# Interface mutations in a nanobody against a *Serratia* DUF4377 domain-containing protein

The target was a DUF4377 domain-containing protein from *Serratia*, possibly shown here as a single domain. The binder was a 113-residue nanobody, and both chains are numbered sequentially from their first residue.

Target sequence: MSQPVNKDGNHTEVLLVNSALVNCTGVAPMKCMQVRHSAQEPWGLFYTGIEGFTFEPGYNYRLKVQVTQVENPPADASSLRYTLIEQLEKNKA

Starting nanobody: QVQLQESGGGLVQAGGSLRLSCAASGNISSIDYMGWYRQAPGKEREFVAAIANTGDTYYADSVKGRFTISRDNAKNTVYLQMNSLKPEDTAVYYCASGIPRYWGQGTQVTVSS

Predicted starting complex, target first:
């Protein structure tokens, strides 16, 4: 198995965050962070917040985050919660 | 939740071809892209290819021109066509979603000389 899952179902990830929010559509029009797991991968839209992190436009970020499973999520809601562990990099774009 | 199931791995001679499949099920409307990663024994997992919901494709330099990623939206399945296989392509191949990240369990590809 290549991807370990910790004993509590929680795991950590490193996320690269682009310097600008973009228009996106969740339940309604909103603004999304752009996130990717590495420089080789495409940017993805991030429809939720990261607890403990305040996005500031104009900076690229590298974040270590904890990812936890939300128990009994509503059918149309996110089943994952992201919490900032450490801001590894914050570089002016 | 999203479940990803790979298939199509196996043993093939150098110069041969294989086609891997990754079927997605569950809350698939939440997936922004799907891709393939591989891990050879003693090496770190490396990115191979990805296809976004827009249809845009992405490839690692080591596989460009030999591998082709495609998607069948009706079947919620992503394919990796691997041509001109080399012993260096031997690895466990994993399907994964982008954001949020979910992983399949992997399928072995072995390329013999």
């Amino acid at each position: 198995m290549s991807q370990p899952v910790n004993k509590d179902g929680n795991h950590t990830e490193v996320l690269l965050v682009n310097s600008a929010l973009v228009n996106c559509t969740g339940v309604a029009p909103m603004k999304c962070m752009q996130v990717r797991h590495s420089a080789q991968e495409p940017w993805g839209l991030f429809y939720t917040g990261i607890e403990g992190f305040t996005f500031e436009p104009g900076y690229n970020y590298r974040l270590k985050v904890q990812v936890t499973q939300v128990e009994n999520p509503p059918a149309d809601a996110s089943s994952l919660r992201y919490t900032l562990i450490e801001q590894l990099e914050k570089n002016k774009a | 939740q999203v479940q990803l199931q790979e298939s199509g791995g196996g043993l093939v001679q150098a110069g041969g071809s294989l086609r891997l499949s990754c079927a997605a099920s569950g809350n698939i409307s939440s997936i922004d892209y799907m891709g393939w990663y591989r891990q050879a024994p003693g090496k770190e997992r490396e990115f191979v290819a990805a296809i976004a919901n827009t249809g845009d494709t992405y490839y690692a330099d080591s596989v460009k021109g030999r591998f082709t990623i495609s998607r069948d939206n009706a079947k919620n399945t992503v394919y990796l066509q691997m041509n001109s296989l080399k012993p260096e392509d031997t690895a466990v191949y994993y399907c994964a979603s982008g954001i949020p990240r979910y992983w399949g369990q992997g399928t072995q590809v072995t390329v013999s000389s």

## The starting interface

The nanobody sat across target strand residues including Val35 and Leu80 and neighboring loops around His37 and Pro42. In CDR3, Ile99 packed against target His37 and Phe46, Pro100 covered Leu80, and Arg101 packed on His37 while forming a salt bridge with Glu41. The backbone of Gly98 hydrogen-bonded to His37. Tyr33 in CDR1 and Ala50 and Tyr58 in CDR2 met target Pro42, and Tyr33 also hydrogen-bonded to Glu41. Framework residues Tyr37 and Phe47 added contacts around Glu41.

Everything here is computed, not measured: a structure prediction model supplied the poses, and its scoring of each interface supplied the effect on binding. Each mutant was compared with the reference, the best-ranked design so far, and replaced it only if it ranked better.

## CDR3 around His37 and Glu41

The first mutant combined G98Q, I99L and R101H, altering the backbone contact to target His37, the Ile99 packing on His37 and Phe46, and the Arg101 salt bridge with Glu41. It ranked far worse, and the reference stayed. The model settled on no reliable arrangement for the new side chains, so the loss cannot be assigned to any one of them.

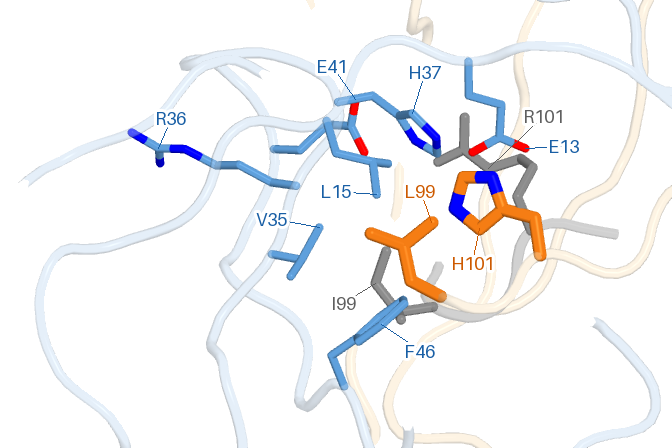
I99L and R101H near target Val35, His37, Glu41 and Phe46, with old side chains in gray, new ones in orange and target residues in blue. Each close-up shows one of several predicted models, with close polar atoms joined by dashes; the description keeps to bonds found in a majority of the models.

The next mutant carried I99M, R101H and Y102I. Ile99 and Arg101 had the roles just described, while Tyr102 made only slight contact with target Ser79 and Leu80. Predicted binding was weaker, and the reference was kept. The new contacts could not be read with confidence, though histidine is a poorer partner than arginine for an acidic residue, which may have contributed.

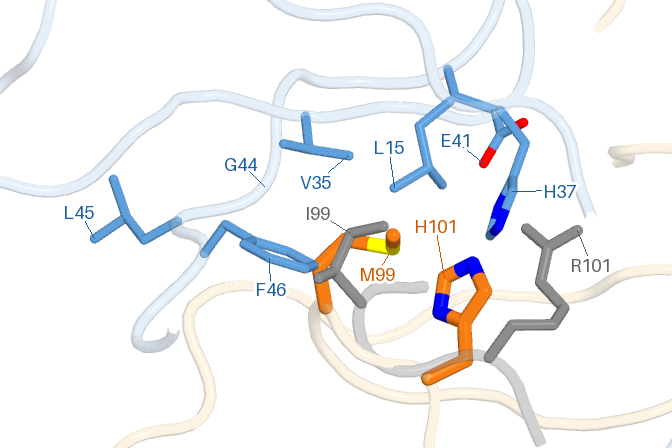
I99M and R101H near target Val35, His37, Glu41 and Phe46.

## CDR2 over Pro42, and its CDR3 neighbors

A52L changed a CDR2 residue with no steady target contact. Predicted affinity was essentially unchanged, and the reference stayed in place. Leu52 packed on target Pro42 and Ile99 gained contact with Val35, but Gln1 lost its hydrogen bond to Gln69. These gains and losses may roughly have offset one another.

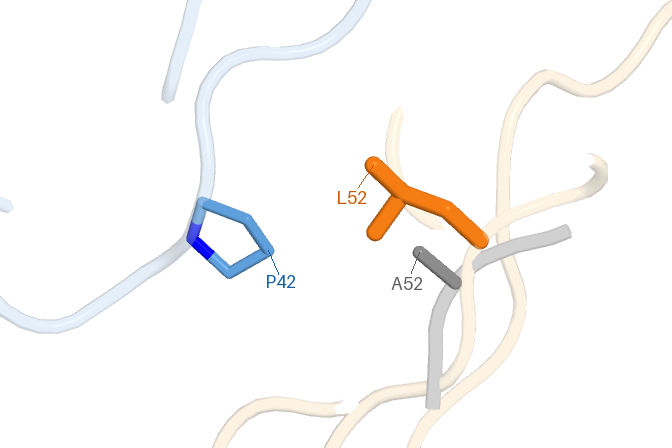
A52L beside target Pro42.

Y33W, G98R and I99Y were then combined. They replaced the tyrosine that touched target Glu41 and Pro42, the glycine whose backbone bonded to His37, and the isoleucine packed on His37 and Phe46. The mutant was predicted to impair binding severely, leaving the reference unchanged. With no dependable pose, the contacts do not show which mutation did the harm; the added bulk may have been hard to fit.

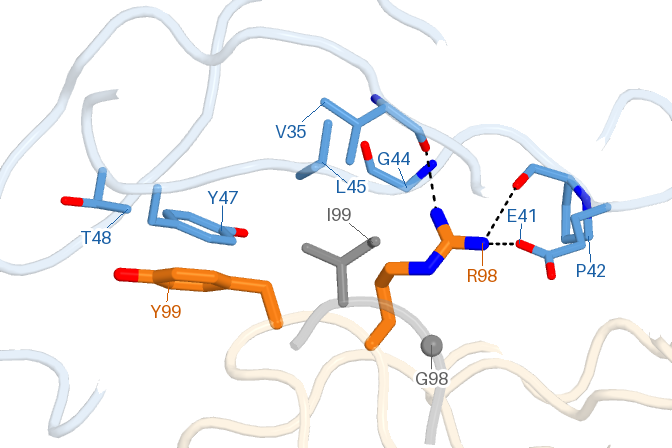
G98R and I99Y near target Val35, Glu41, Gly44 and Tyr47.

R101S, made alone, removed the side chain that packed on target His37 and formed the salt bridge with Glu41. It was expected to reduce affinity, so Arg101 remained in the reference. Ser101 hydrogen-bonded to Glu13 and His37, and its backbone bonded to Tyr82. The pose shifted, with Asp32 gaining contacts at Gly44 and Leu45 while Pro100 lost Leu80. Uncharged serine cannot replace the salt bridge, a likely reason the new hydrogen bonds were not enough.

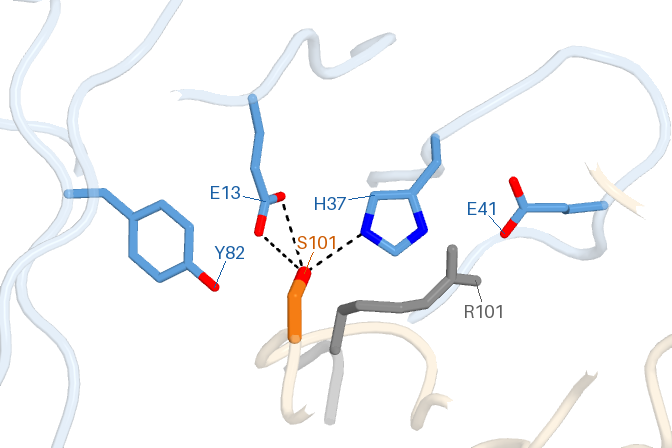
R101S near target Glu13, His37, Glu41 and Tyr82.

The following mutant joined Y58S, P100W and R101N. The original residues packed on target Pro42, packed on Leu80, and paired with Glu41, respectively. It ranked far worse and was not carried forward. The new pose was too uncertain to interpret, but asparagine, like serine, lacks the charge needed for the salt bridge.

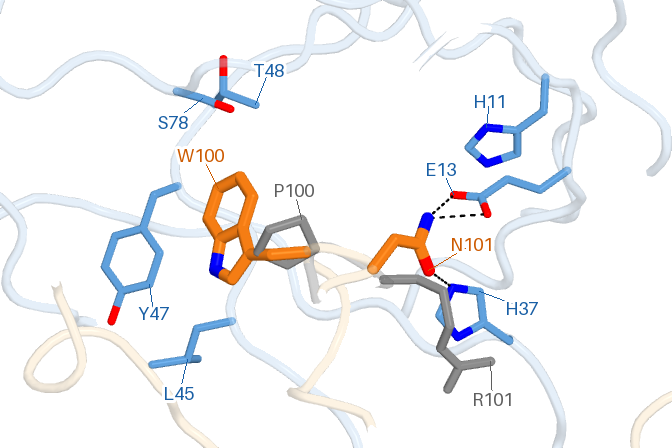
P100W and R101N near target Glu13, His37, Tyr47 and Ser78.

Y33D, Y58F and R101Y altered two tyrosines that touched target Pro42, one of them also bonded to Glu41, together with the arginine paired with Glu41. Predicted binding was much weaker, and the reference held. No trustworthy contacts emerged. Placing an aspartate near Glu41 while removing the arginine probably made the local charge balance unfavorable, although the separate contributions remain unknown.

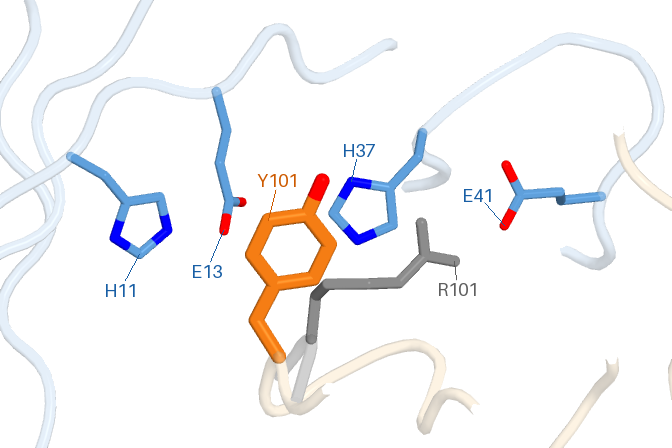
R101Y laid onto the reference's pose, near target Glu13, His37 and Glu41.

Y58F, tested singly, removed only the hydroxyl group of a CDR2 tyrosine that packed on target Pro42. The mutant ranked about level with the reference, which was retained. Phe58 still packed on Pro42, and Ile99 also reached Val35. The aromatic ring, rather than the hydroxyl, appears to supply most of what this position offers.

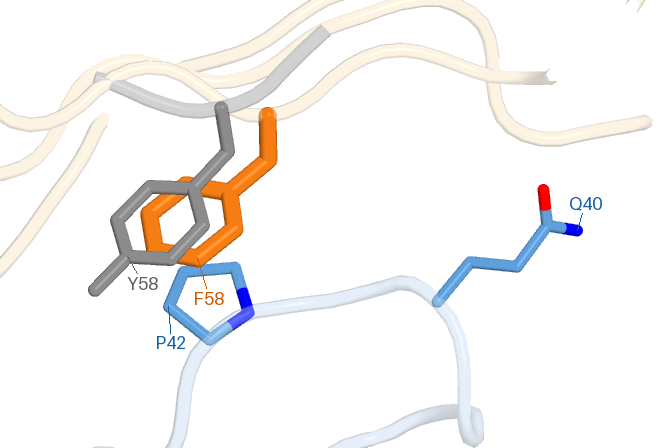
Y58F beside target Gln40 and Pro42.

## CDR1 and CDR3 across the loop

Y33L, A50I and I99L changed three residues in contact with the target: Tyr33 at Glu41 and Pro42, Ala50 at Pro42, and Ile99 at His37 and Phe46. The combination ranked worse, so none of it was kept. The pose shifted; Leu33 made only light contact around Pro42 to Gly44, Ile50 still packed on Pro42, and Leu99 met Val35, Gly44 and Phe46. Leucine cannot make tyrosine's side-chain hydrogen bond to Glu41, one possible cost among several changes.

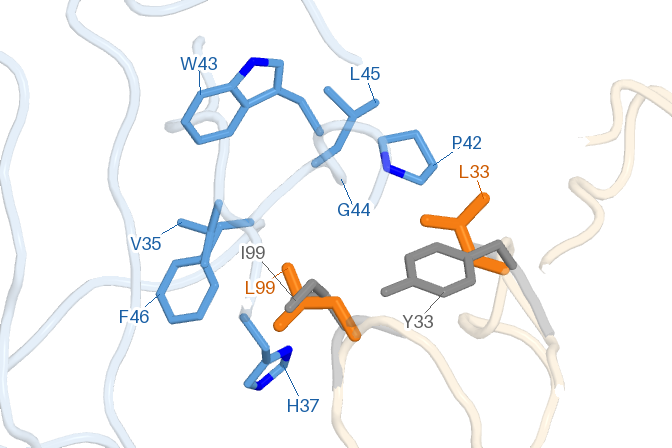
Y33L and I99L near target Val35, Pro42, Gly44 and Phe46.

D32W, Y33E and R101Q came next. Asp32 had lightly touched target Gly44 and Leu45, whereas Tyr33 and Arg101 both engaged Glu41. This mutant was predicted to bind far less well, and the reference was unaltered. Its side chains had no confidently placed contacts. A glutamate facing the target's Glu41, without the arginine to offset it, would be expected to add repulsion.

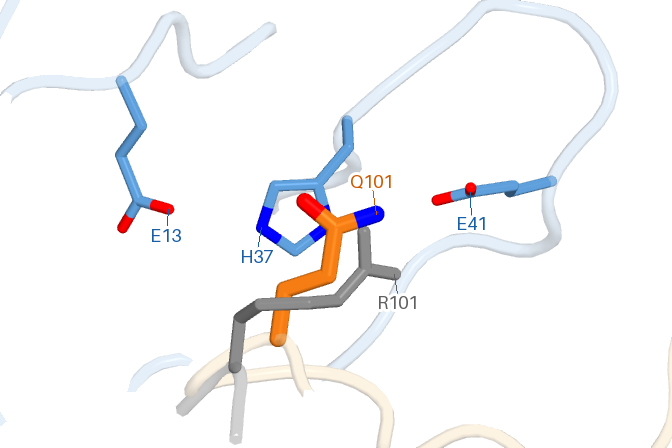
R101Q near target Glu13, His37 and Glu41.

G98T, R101T and Y102S replaced the glycine bonded through its backbone to target His37, the arginine paired with Glu41, and a tyrosine lightly touching Ser79 and Leu80. Predicted affinity decreased sharply, and the reference did not change. The model gave no clear replacement interface. Loss of the arginine's charge is again a plausible contributor, but not a proven sole cause.

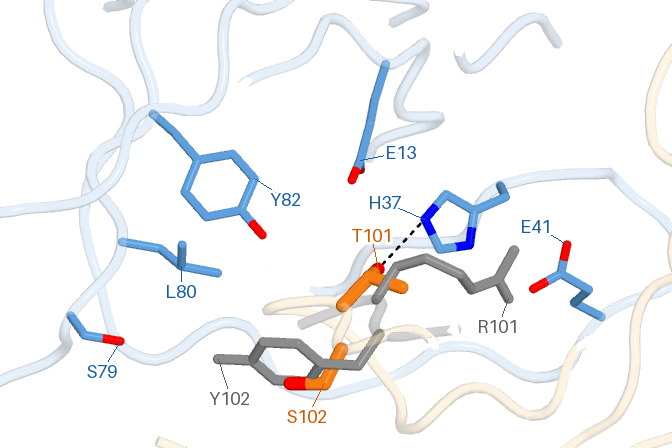
R101T and Y102S near target His37, Glu41, Ser79 and Leu80.

## Residue 99 and the CDR2 loop

N53I, T54D and I99W were introduced together. Asn53 and Thr54 had no steady target contact, while Ile99 packed on target His37 and Phe46. The mutant ranked better and became the reference. Trp99 now packed on Leu15, Val35, His37, Gly44, Leu45, Phe46 and Tyr82, with a backbone-to-backbone hydrogen bond to Tyr47. Ile53 and Asp54 still made no steady contact. Tryptophan's large aromatic surface probably helped, though the other two mutations were not tested separately. The pose also shifted, and Tyr33 lost its bond to Glu41.

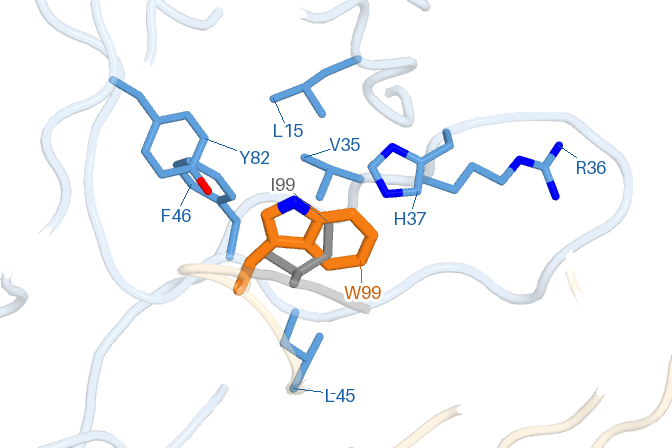
I99W near target Leu15, Val35, His37, Phe46 and Tyr82.

In this new reference, Tyr33 only grazed target Glu41 and Pro42, Tyr58 packed on Pro42, and Arg101 had a broader role: hydrogen bonding to His37, pairing with Glu41 and bonding through its backbone to Tyr82. Y33T, Y58E and R101K altered all three. Predicted binding was far weaker, and the reference remained. The new contacts were unresolved. Lysine keeps the positive charge but not arginine's shape, and Glu58 adds a negative charge near Glu41, so the cause is ambiguous.

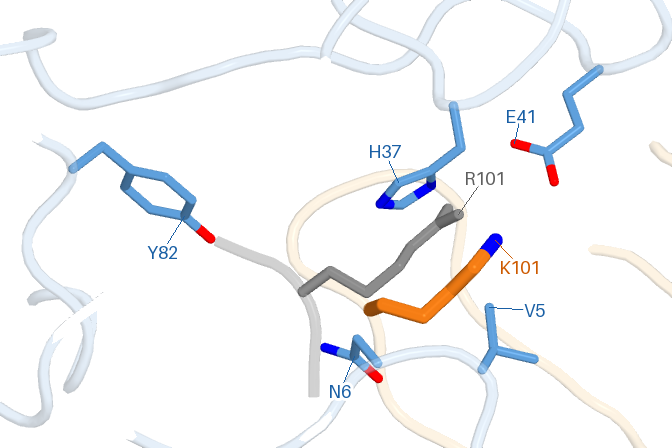
R101K near target His37, Glu41 and Tyr82.

## CDR1 beside Pro42 and Gly44

Y33Q acted alone on that lightly engaged tyrosine near target Glu41 and Pro42. It was predicted to improve binding and was carried forward as the reference. Gln33 made only light contact with Pro42, Trp43 and Gly44. Such modest changes do not explain the gain.

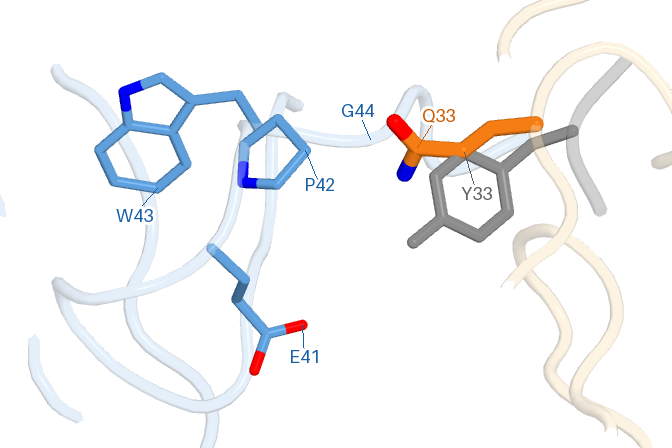
Y33Q near target Glu41, Pro42, Trp43 and Gly44.

I31L, Q33M and A52L followed. Residues 31 and 52 had no steady target contact, and Gln33 lightly touched Pro42, Trp43 and Gly44. Predicted affinity increased, and this triple mutant became the reference. Met33 packed on target Gly44, while Leu31 and Leu52 remained without steady contact. Methionine's flexible, nonpolar side chain may suit this spot, but the benefit cannot be credited to it alone.

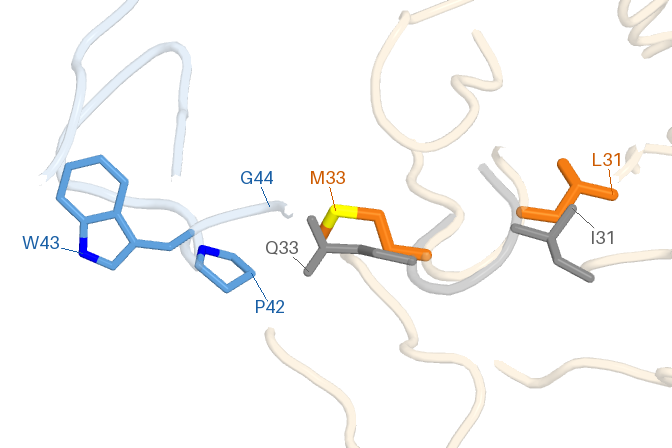
I31L and Q33M near target Pro42, Trp43 and Gly44.

## The CDR3 edge and its CDR1 support

A50I, P100A and R101S changed Ala50 on target Pro42, Pro100 on Thr48, Ser78 and Leu80, and Arg101 at His37, Glu41 and Tyr82. The mutant ranked far worse and was set aside. No reliable pose was available to separate the effects. Loss of the arginine's charge is a likely contributor, consistent with the weaker binding predicted for R101S alone in the starting design.

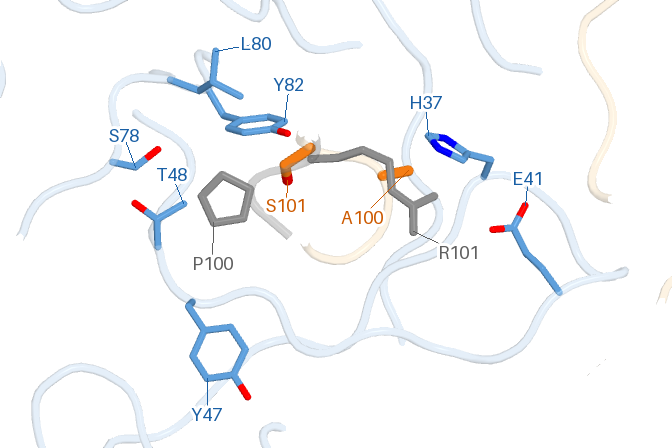
P100A and R101S laid onto the reference's pose, near target His37, Glu41, Thr48 and Leu80.

D32P tested a CDR1 aspartate that both hydrogen-bonded to and packed on target Tyr47. It was expected to reduce affinity, and Asp32 stayed in the reference. Pro32 still packed on Tyr47 but lost the hydrogen bond, as its side chain has no polar group to replace the aspartate's.

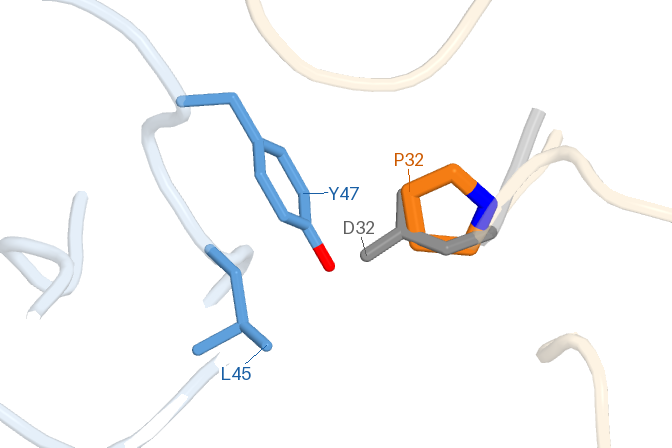
D32P near target Leu45 and Tyr47.

Y58P, P100I and Y102F affected Tyr58 on target Pro42, Pro100 on Thr48, Ser78 and Leu80, and Tyr102, which packed on Leu80 and hydrogen-bonded to Ser79 and its backbone. Predicted binding fell heavily, with no change to the reference. The resulting contacts were not defined. Phenylalanine lacks the hydroxyl needed for tyrosine's side-chain hydrogen bonds, but the other changes could also have mattered.

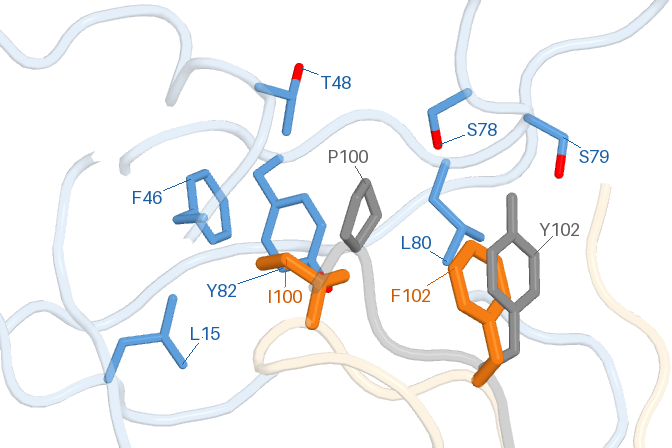
P100I and Y102F laid onto the reference's pose, near target Thr48, Ser78, Ser79 and Leu80.

S30I, L31I and W99I combined two CDR1 positions lacking steady target contact with the tryptophan packed across Leu15, Val35, His37, Gly44, Phe46 and Tyr82. The mutant ranked far worse, and the reference was retained. Ile99 kept only Val35, His37 and Phe46 and lost the backbone bond to Tyr47; Ile30 and Ile31 gained no steady contact. The smaller side chain's reduced nonpolar surface is the likeliest explanation visible in the contacts.

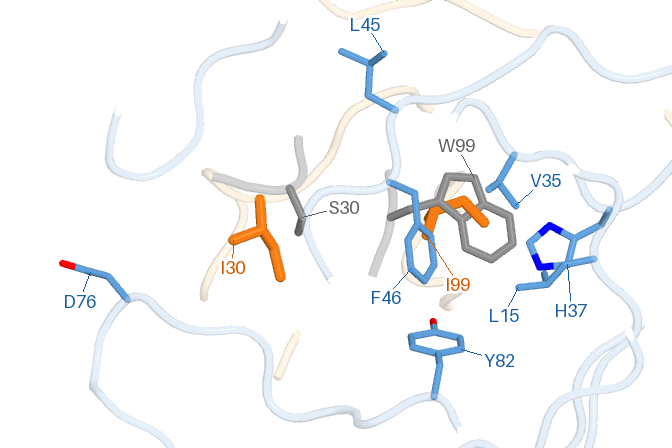
S30I and W99I near target Leu15, Val35, His37, Phe46 and Tyr82.

## The final design

The best-ranked design was the I31L, Q33M and A52L mutant, which also carried N53I, T54D and I99W. It was predicted to bind far better than the starting nanobody, and its modelled interface was confident.

Final nanobody: QVQLQESGGGLVQAGGSLRLSCAASGNISSLDMMGWYRQAPGKEREFVAAILIDGDTYYADSVKGRFTISRDNAKNTVYLQMNSLKPEDTAVYYCASGWPRYWGQGTQVTVSS

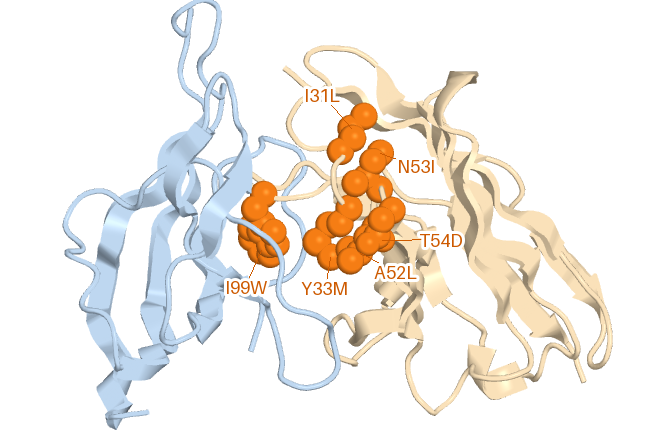
The whole final complex, with the target in pale blue, the nanobody in pale orange and the side chains that differ from the start as orange spheres.

## What this target wants from a binder

The predictions favored a broad aromatic side chain at binder position 99, where tryptophan spanned target Leu15, Val35, His37, Gly44, Phe46 and Tyr82. Its arrival and its removal both came with other mutations, but the contacts followed its size each time. Leucine, methionine and tyrosine there appeared only in weaker combinations, so aromaticity alone is not a safe rule.

Position 101 favored arginine, which paired with target Glu41 and bonded to His37. Serine alone was predicted to weaken binding, and every combination that replaced the arginine also ranked worse. That included lysine, so positive charge by itself may not suffice.

Around these two residues, Asp32 was favored for its hydrogen bond to target Tyr47. An aromatic ring at position 58 suited Pro42, with tyrosine and phenylalanine nearly equivalent. Pro100 and Tyr102 covered the edge at Thr48, Ser78, Ser79 and Leu80, though their replacements were tested only in combinations. Gly98 likewise was never changed alone, so its importance remains uncertain.

Position 33 was more adaptable: glutamine improved on tyrosine once Trp99 was present, and methionine appeared in the best design. Aspartate or glutamate there, near target Glu41, appeared only in much weaker mutants and is best avoided, as is giving up the Arg101 salt bridge or the broad surface of Trp99.